The target was a secreted protein from Streptomyces, possibly a single domain of it: MRFSGKALFTVGAASALMLLSPSIASAAYYGSETDYATSSYPADVDQHWEYIGITGVGVSFTGLGDWFKVHDTKKDGYAAVVEWHDVDGTRSGACVSKLGGGTSGGCNKNFYEGHEIEFRAALYNNGTFVRASAWTHSYA

The starting binder was a nanobody (VHH), numbered sequentially along its chain: QVQLVESGGGLVQPRGSLRLSCAASGFTSSISMVSWYRQAPGKEREMVSTINFRRDTTNYSDSVKGRFTISRDNAKNTVYLHMNSLKPEDTAVYYCNAPVEGEPPWGQGTQVTVSS

Structure prediction before any mutation:
């Protein structure tokens, strides 16, 4: 849920307004760019996908269009996540799947051409890190 | 297991200075980069600075450029964030992070409070 952060101020003597601070859940996910995967991704792109995985999650990246795919391979209630960072820049983030076990999802990014992207597969339980693969890399 | 531990936070006056430390505990294999992030109450966590050991580069967010400096002491397995000209808007919990094997992404952080 996105709360737009509008604060209401009481002006004058008689009106009291409750300030509703947006409660931004402290994202436990890697980096500062959190995306939630959807089932819309290039399923028929005939190109190299760099892959890494562990029991429960597989992830892949292609520089053609800068897509992450996340495969949630167990019905254990954990979120399947790809964690990534741009080795040649300052960006980092996560592509989080809550689509359920046996599903695949994708997140689209827009990286600078030729940047090295390091990424790994990870599992989270209700926002808490559980375990992850080694880091691998590809090029945007 | 390798853990990254933040320290050095505290209460400081505006225009003051602090040095944060990001220390690795245990053995570390080659670490490609270390980043500092911060999170103020009610805000999303944001990147502050990155030191990239494979590219020999440093990077800073626009909000801290010219005021903060990131550096490394290899003998101590420690990365520092030198913070100068501090402003109340720098108040946040600061976290360090690196792509280490099996490591969770975030530790406890260290609180920096700049009085207004």
């Amino acid at each position: 849920m996105r709360f737009s952060g509008k604060a209401l101020f009481t002006v004058g003597a008689a009106s009291a307004l409750m300030l509703l601070s947006p409660s931004i859940a402290s994202a436990a996910y890697y980096g500062s760019e959190t995306d939630y995967a959807t089932s819309s991704y290039p399923a028929d792109v005939d190109q190299h996908w760099e892959y890494i995985g562990i029991t429960g999650v597989g992830v892949s990246f292609t520089g053609l269009g800068d897509w992450f795919k996340v495969h949630d391979t167990k019905k254990d209630g954990y979120a399947a996540v790809v964690e990534w960072h741009d080795v040649d820049g300052t960006r980092s983030g996560a592509c989080v799947s809550k689509l359920g076990g046996g599903t695949s999802g994708g997140c689209n990014k827009n990286f600078y051409e030729g940047h090295e992207i390091e990424f790994r597969a990870a599992l989270y339980n209700n926002g808490t890190f559980v375990r992850a693969s080694a880091w691998t890399h590809s090029y945007a | 297991q390798v853990q990254l531990v933040e320290s050095g936070g505290g209460l400081v006056q505006p225009r003051g200075s602090l040095r944060l430390s990001c220390a690795a505990s245990g053995f570390t294999s080659s670490i490609s980069m270390v980043s500092w992030y911060r999170q103020a109450p009610g805000k999303e966590r944001e990147m502050v600075s990155t030191i990239n050991f494979r590219r020999d580069t440093t990077n800073y967010s626009d909000s801290v450029k010219g005021r903060f400096t990131i550096s490394r002491d290899n003998a101590k397995n420690t990365v520092y964030l030198h913070m100068n000209s501090l402003k109340p808007e720098d108040t946040a919990v600061y976290y360090c992070n690196a792509p280490v094997e099996g490591e969770p992404p975030w530790g406890q952080g260290t609180q920096v409070t700049v009085s207004s």

All structures and binding effects described here were computed, and experiments might show otherwise.

The first candidate carried R54S/N59T in CDR2, where R54 formed salt bridges with target E116 and E118, and N59 rested on target T90. With these replacements, the binder was predicted to hold the target more loosely, and the starting design remained the incumbent. No reliable pose emerged. Losing a positive charge beside two glutamates was a plausible cause, although N59T could have contributed.

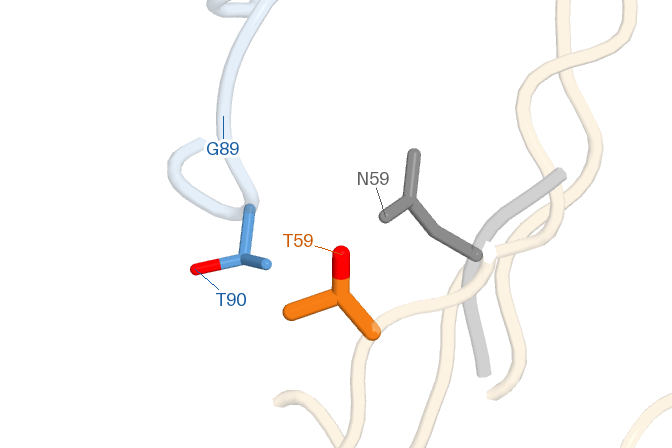
N59T near target G89 and T90, with the old side chain gray, the new one orange and target residues blue. Each close-up shows one of several predicted models, with close polar atoms joined by dashes; the discussion ignores those that don't recur across predictions.

N59H alone changed the same asparagine beside target T90. Our model estimated that binding was about the same, and the incumbent was kept. Histidine also lay against T90, suggesting that this contact did not require an amide.

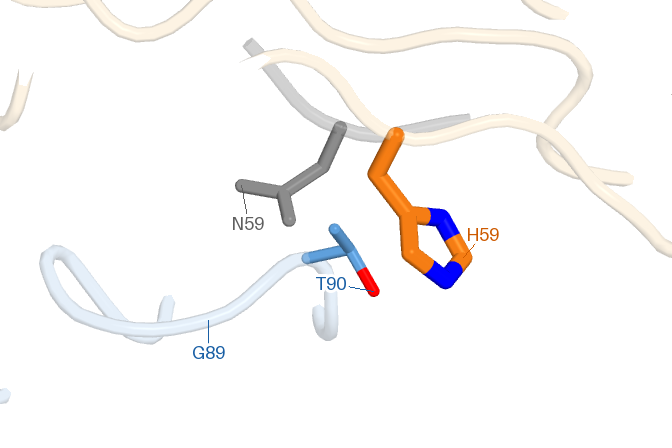
N59H beside target G89 and T90.

G102T replaced a CDR3 glycine that only grazed target R120 and F129. Under this variant, interaction was predicted to be disfavoured, and glycine stayed. The binder could not be placed with confidence. Threonine branches close to the backbone and may have restricted the shape of the loop.

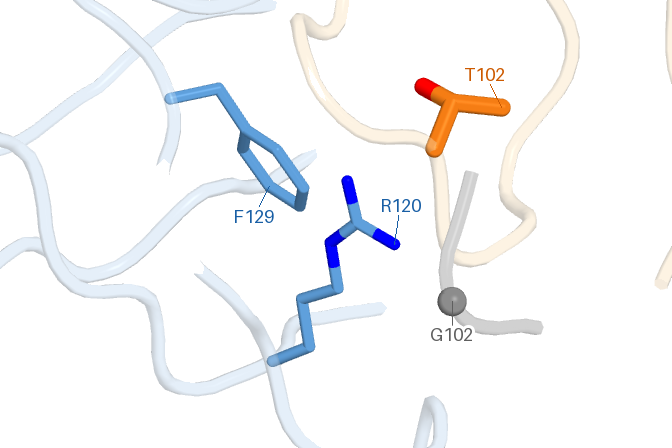
G102T laid onto the incumbent's pose, with target R120 and F129.

E101D shortened an acidic CDR3 side chain that lay against target A134. Introducing it raised the predicted affinity, and this candidate became the incumbent. D101 kept the contact and added a hydrogen bond to the backbone of target W135. With the charge unchanged, the shorter reach probably suited that backbone better.

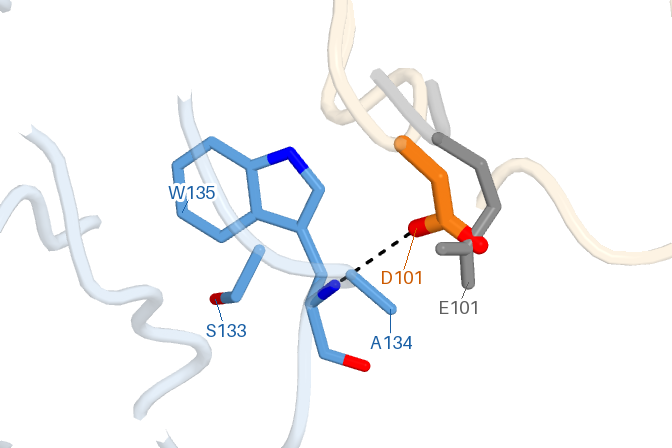
E101D with target S133, A134 and W135, the old binder laid onto the new pose.

R55E/E103F altered a CDR2 arginine that formed salt bridges with target D88 and E116, and a CDR3 glutamate whose backbone hydrogen-bonded to target R120. Predicted binding was far looser, and the pair was discarded. No dependable pose was found. Reversing the charge beside two acidic residues probably caused repulsion, though the effect of E103F could not be separated.

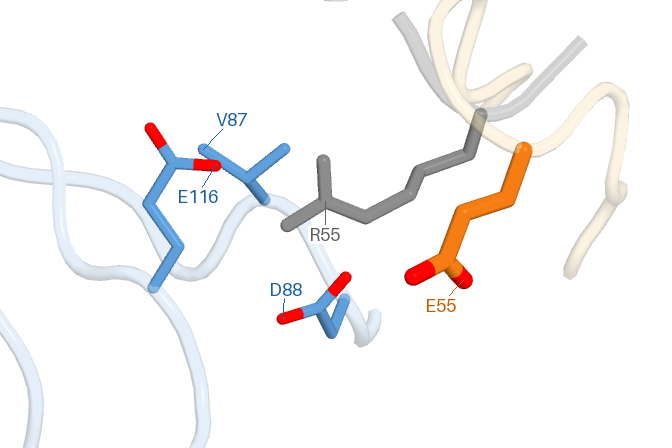
R55E near target V87, D88 and E116.

G102T was then tried in the D101 background, where the glycine made a backbone-to-backbone hydrogen bond with target S133. Our model estimated that it greatly diminished binding, so the incumbent stood. The pose was again uncertain. A β-branched residue may have hindered the main-chain geometry needed to pair with S133.

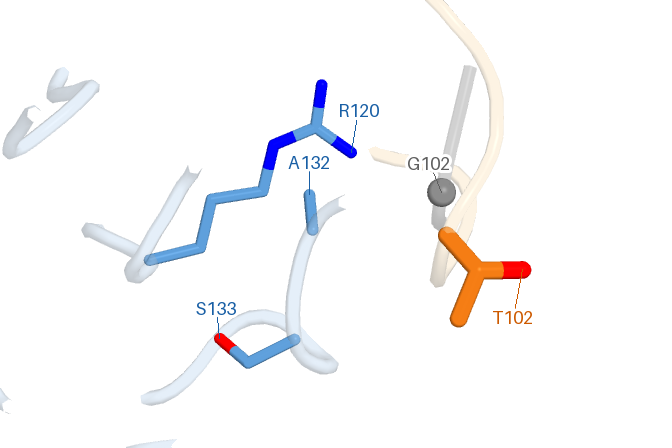
G102T beside target R120, A132 and S133.

M33Q/G102L changed that same glycine along with a CDR1 methionine that leaned on target H85. Interaction was predicted to be strongly disfavoured, and neither replacement was kept. The model gave no trustworthy pose. A polar amide may have been a poor substitute for methionine against the histidine ring, or leucine may have fitted the loop badly.

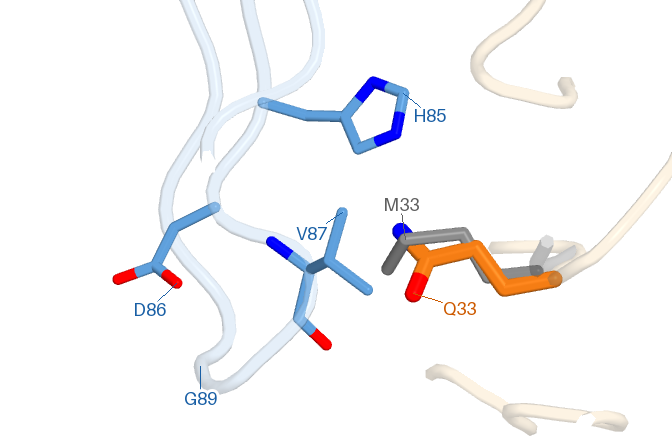
M33Q laid onto the incumbent's pose, with target H85, D86, V87 and G89.

R54K/G102Y exchanged the arginine bridging target E116 and E118 and the glycine paired with target S133. Introducing both greatly raised the predicted affinity, and they joined E101D in the incumbent. K54 retained both salt bridges and also touched target V87, while Y102 preserved the backbone hydrogen bond and lay against target S133 and A134. Extra packing with the polar contacts intact probably explained the gain, which could not be assigned to either replacement alone. Position 102 evidently had room for a large residue.

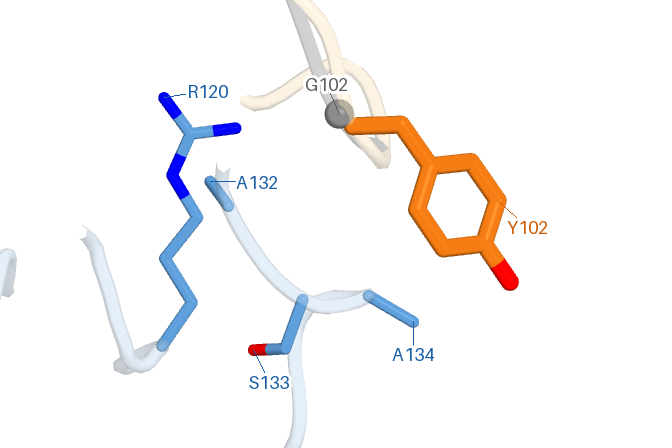
G102Y with target R120, A132, S133 and A134.

T28I/P104Q replaced a CDR1 threonine with no persistent target contact and a CDR3 proline that sat against target F129. The candidate was computed to bind far more loosely and was dropped. The pose shifted, and neither new residue engaged the target steadily. Binder N97 lost its packing against target Y30, and binder W106 its hydrogen bond to the backbone of target Y29. Removing proline may have unsettled this version of the loop, although a role for T28I was not excluded.

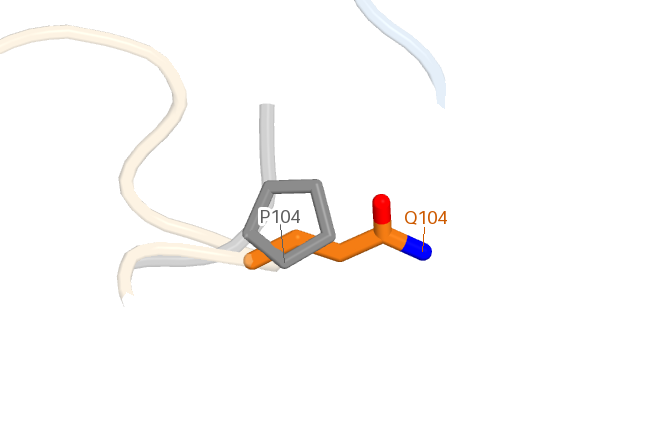
P104Q, with the old binder laid onto the new pose.

D101Y/P104K changed the aspartate that contacted target A134 and W135, and the proline on target F129. Our model estimated that binding was greatly diminished, leaving the incumbent in place. No pose was reliable enough to show new contacts. Tyrosine may have forfeited the aspartate's hydrogen bond, and lysine may have been repelled by nearby target R120.

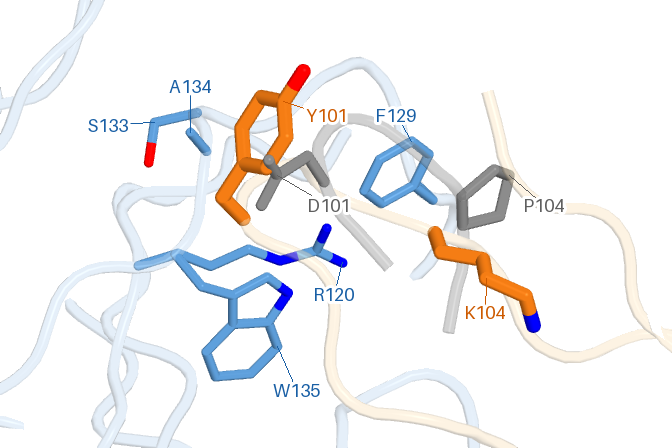
D101Y/P104K laid onto the incumbent's pose, with target R120, F129, S133, A134 and W135.

K54N/Y102T replaced the lysine engaging target V87, E116 and E118, and the tyrosine lying along target S133 and A134. Under this variant, modelled interaction was strongly disfavoured, and it was set aside. Its placement was unresolved. The result agreed with the earlier candidates that removed the charge at binder position 54 or put threonine at 102, so both changes may have mattered.

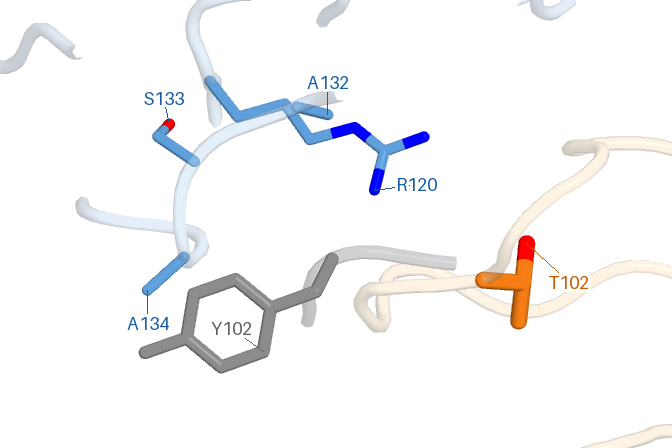
Y102T laid onto the incumbent's pose, with target R120, A132, S133 and A134.

M33R/P99R altered the methionine touching target H85 and V87, and a CDR3 proline touching target H85 and W135. Introducing the arginines sharply lowered the predicted affinity, and the incumbent was retained. No convincing complex was obtained. Two long, charged side chains were probably hard to accommodate around the same histidine and its nonpolar neighbours.

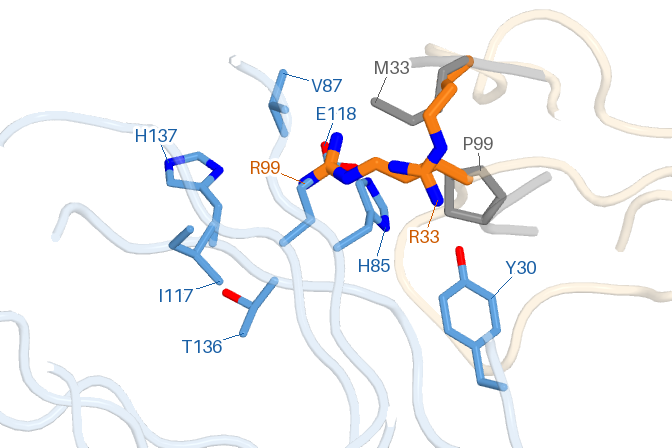
M33R/P99R laid onto the incumbent's pose, with target residues including Y30, H85, V87 and E118.

N97D/D101N swapped an amide and an acid within CDR3. N97 had packed against and hydrogen-bonded to target Y30, while D101 contacted target A134 and W135. Binding was predicted to be far looser, and the swap was not adopted. N101 kept the aspartate's contacts, but D97 touched Y30 without the hydrogen bond, and binder W106 lost its bond to the backbone of target Y29. These losses suggested that a charge at 97 was poorly tolerated, although neither replacement was tested alone.

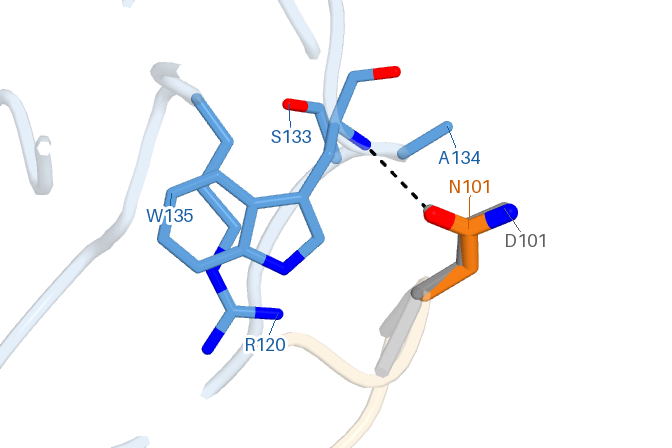
D101N with target R120, S133, A134 and W135.

P99A/P104Q replaced two CDR3 prolines, the first against target H85 and W135 and the second against target F129. Our model estimated that the pair boosted binding, and this candidate became the incumbent. In a shifted pose, A99 only brushed the proline's former partners, whereas Q104 packed against target Y30 and F129 and hydrogen-bonded to target E83 and Y124. In the binder framework, R45 gained a hydrogen bond to the backbone of target G31, and the backbones of R45 and M47 bonded to target S32. Binder S32 lost its hydrogen bond to target E118, and binder M33 and N52 lost their contacts with target V87. Since P104Q had fared badly alongside T28I, its value appeared to depend on context, with A99 perhaps freeing the loop to bring glutamine to its polar partners.

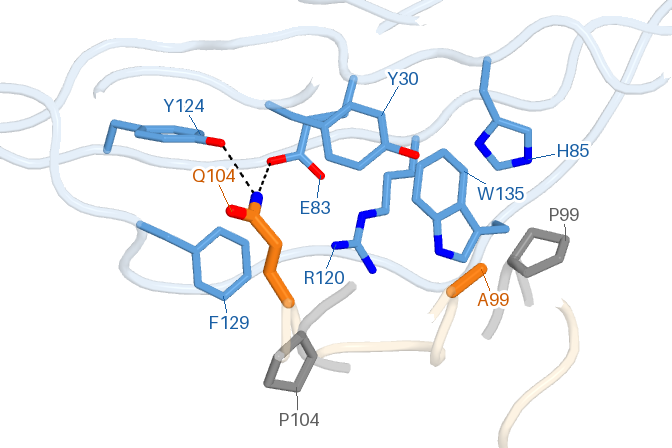
P99A/P104Q with target Y30, E83, H85, R120, Y124, F129 and W135.

D101I/Y102L placed aliphatic side chains at the two CDR3 positions that packed and hydrogen-bonded along target S133 to W135. Interaction was predicted to be strongly disfavoured, and the incumbent was unchanged. The model settled on no reliable pose. Isoleucine cannot form a side-chain hydrogen bond and leucine lacks tyrosine's flat ring, either of which could have weakened the fit.

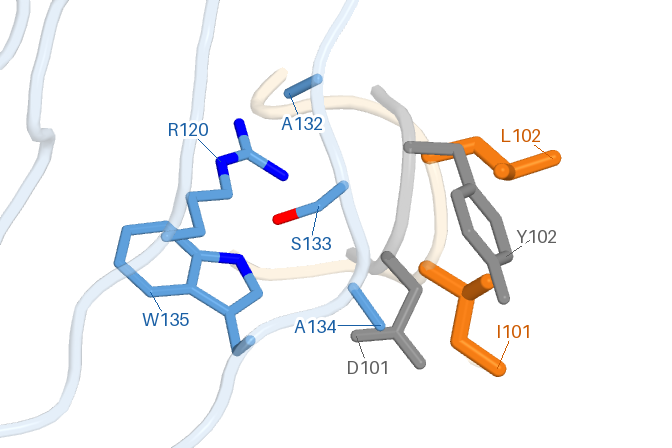
D101I/Y102L laid onto the incumbent's pose, with target R120 and A132 to W135.

The best design overall carried R54K/P99A/E101D/G102Y/P104Q, had a confidently modelled interface and was predicted to bind far more tightly than the start: QVQLVESGGGLVQPRGSLRLSCAASGFTSSISMVSWYRQAPGKEREMVSTINFKRDTTNYSDSVKGRFTISRDNAKNTVYLHMNSLKPEDTAVYYCNAAVDYEQPWGQGTQVTVSS

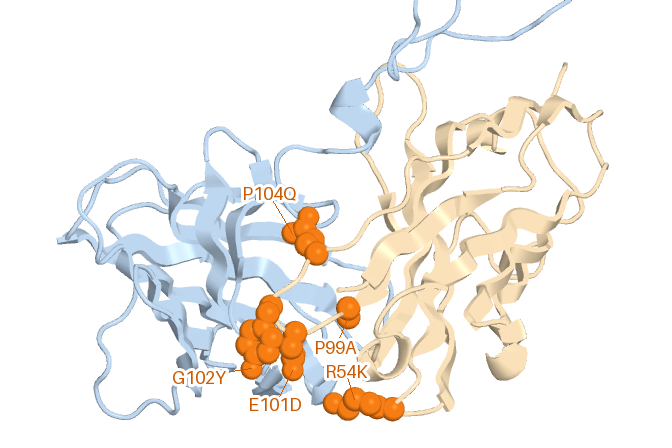
The final complex, with the target pale blue, the binder pale orange and side chains that differ from the start as orange spheres.

The predictions favoured a binder whose CDR3 followed target S133 to W135, with a short hydrogen-bonding aspartate at 101 and an aromatic tyrosine at 102, while the backbones of binder V100 and E103 held target R120. Glutamine at 104 suited the aromatic and polar site formed by target Y30, E83, Y124 and F129, but did so only in the candidate with alanine at 99. In CDR2, positive side chains at 54 and 55 were favoured opposite the acidic patch around target E116, although only R55 kept a salt bridge in the final pose. Binder M33 supplied packing against target H85, and position 59 tolerated asparagine or histidine when tested. The framework also carried part of the interface: Y37, R45 and M47 engaged target Y29, G31, S32, T90 and S92, while Q39, V93 and Y95 covered target L20 and I24.

The predictions argued most directly against threonine at binder position 102. On the weaker evidence of paired replacements, they also disfavoured removing the charge at 54 or reversing it at 55, glutamine or arginine at 33, an acid at 97, arginine at 99, bulky hydrophobic residues at 101, leucine at 102 and lysine at 104.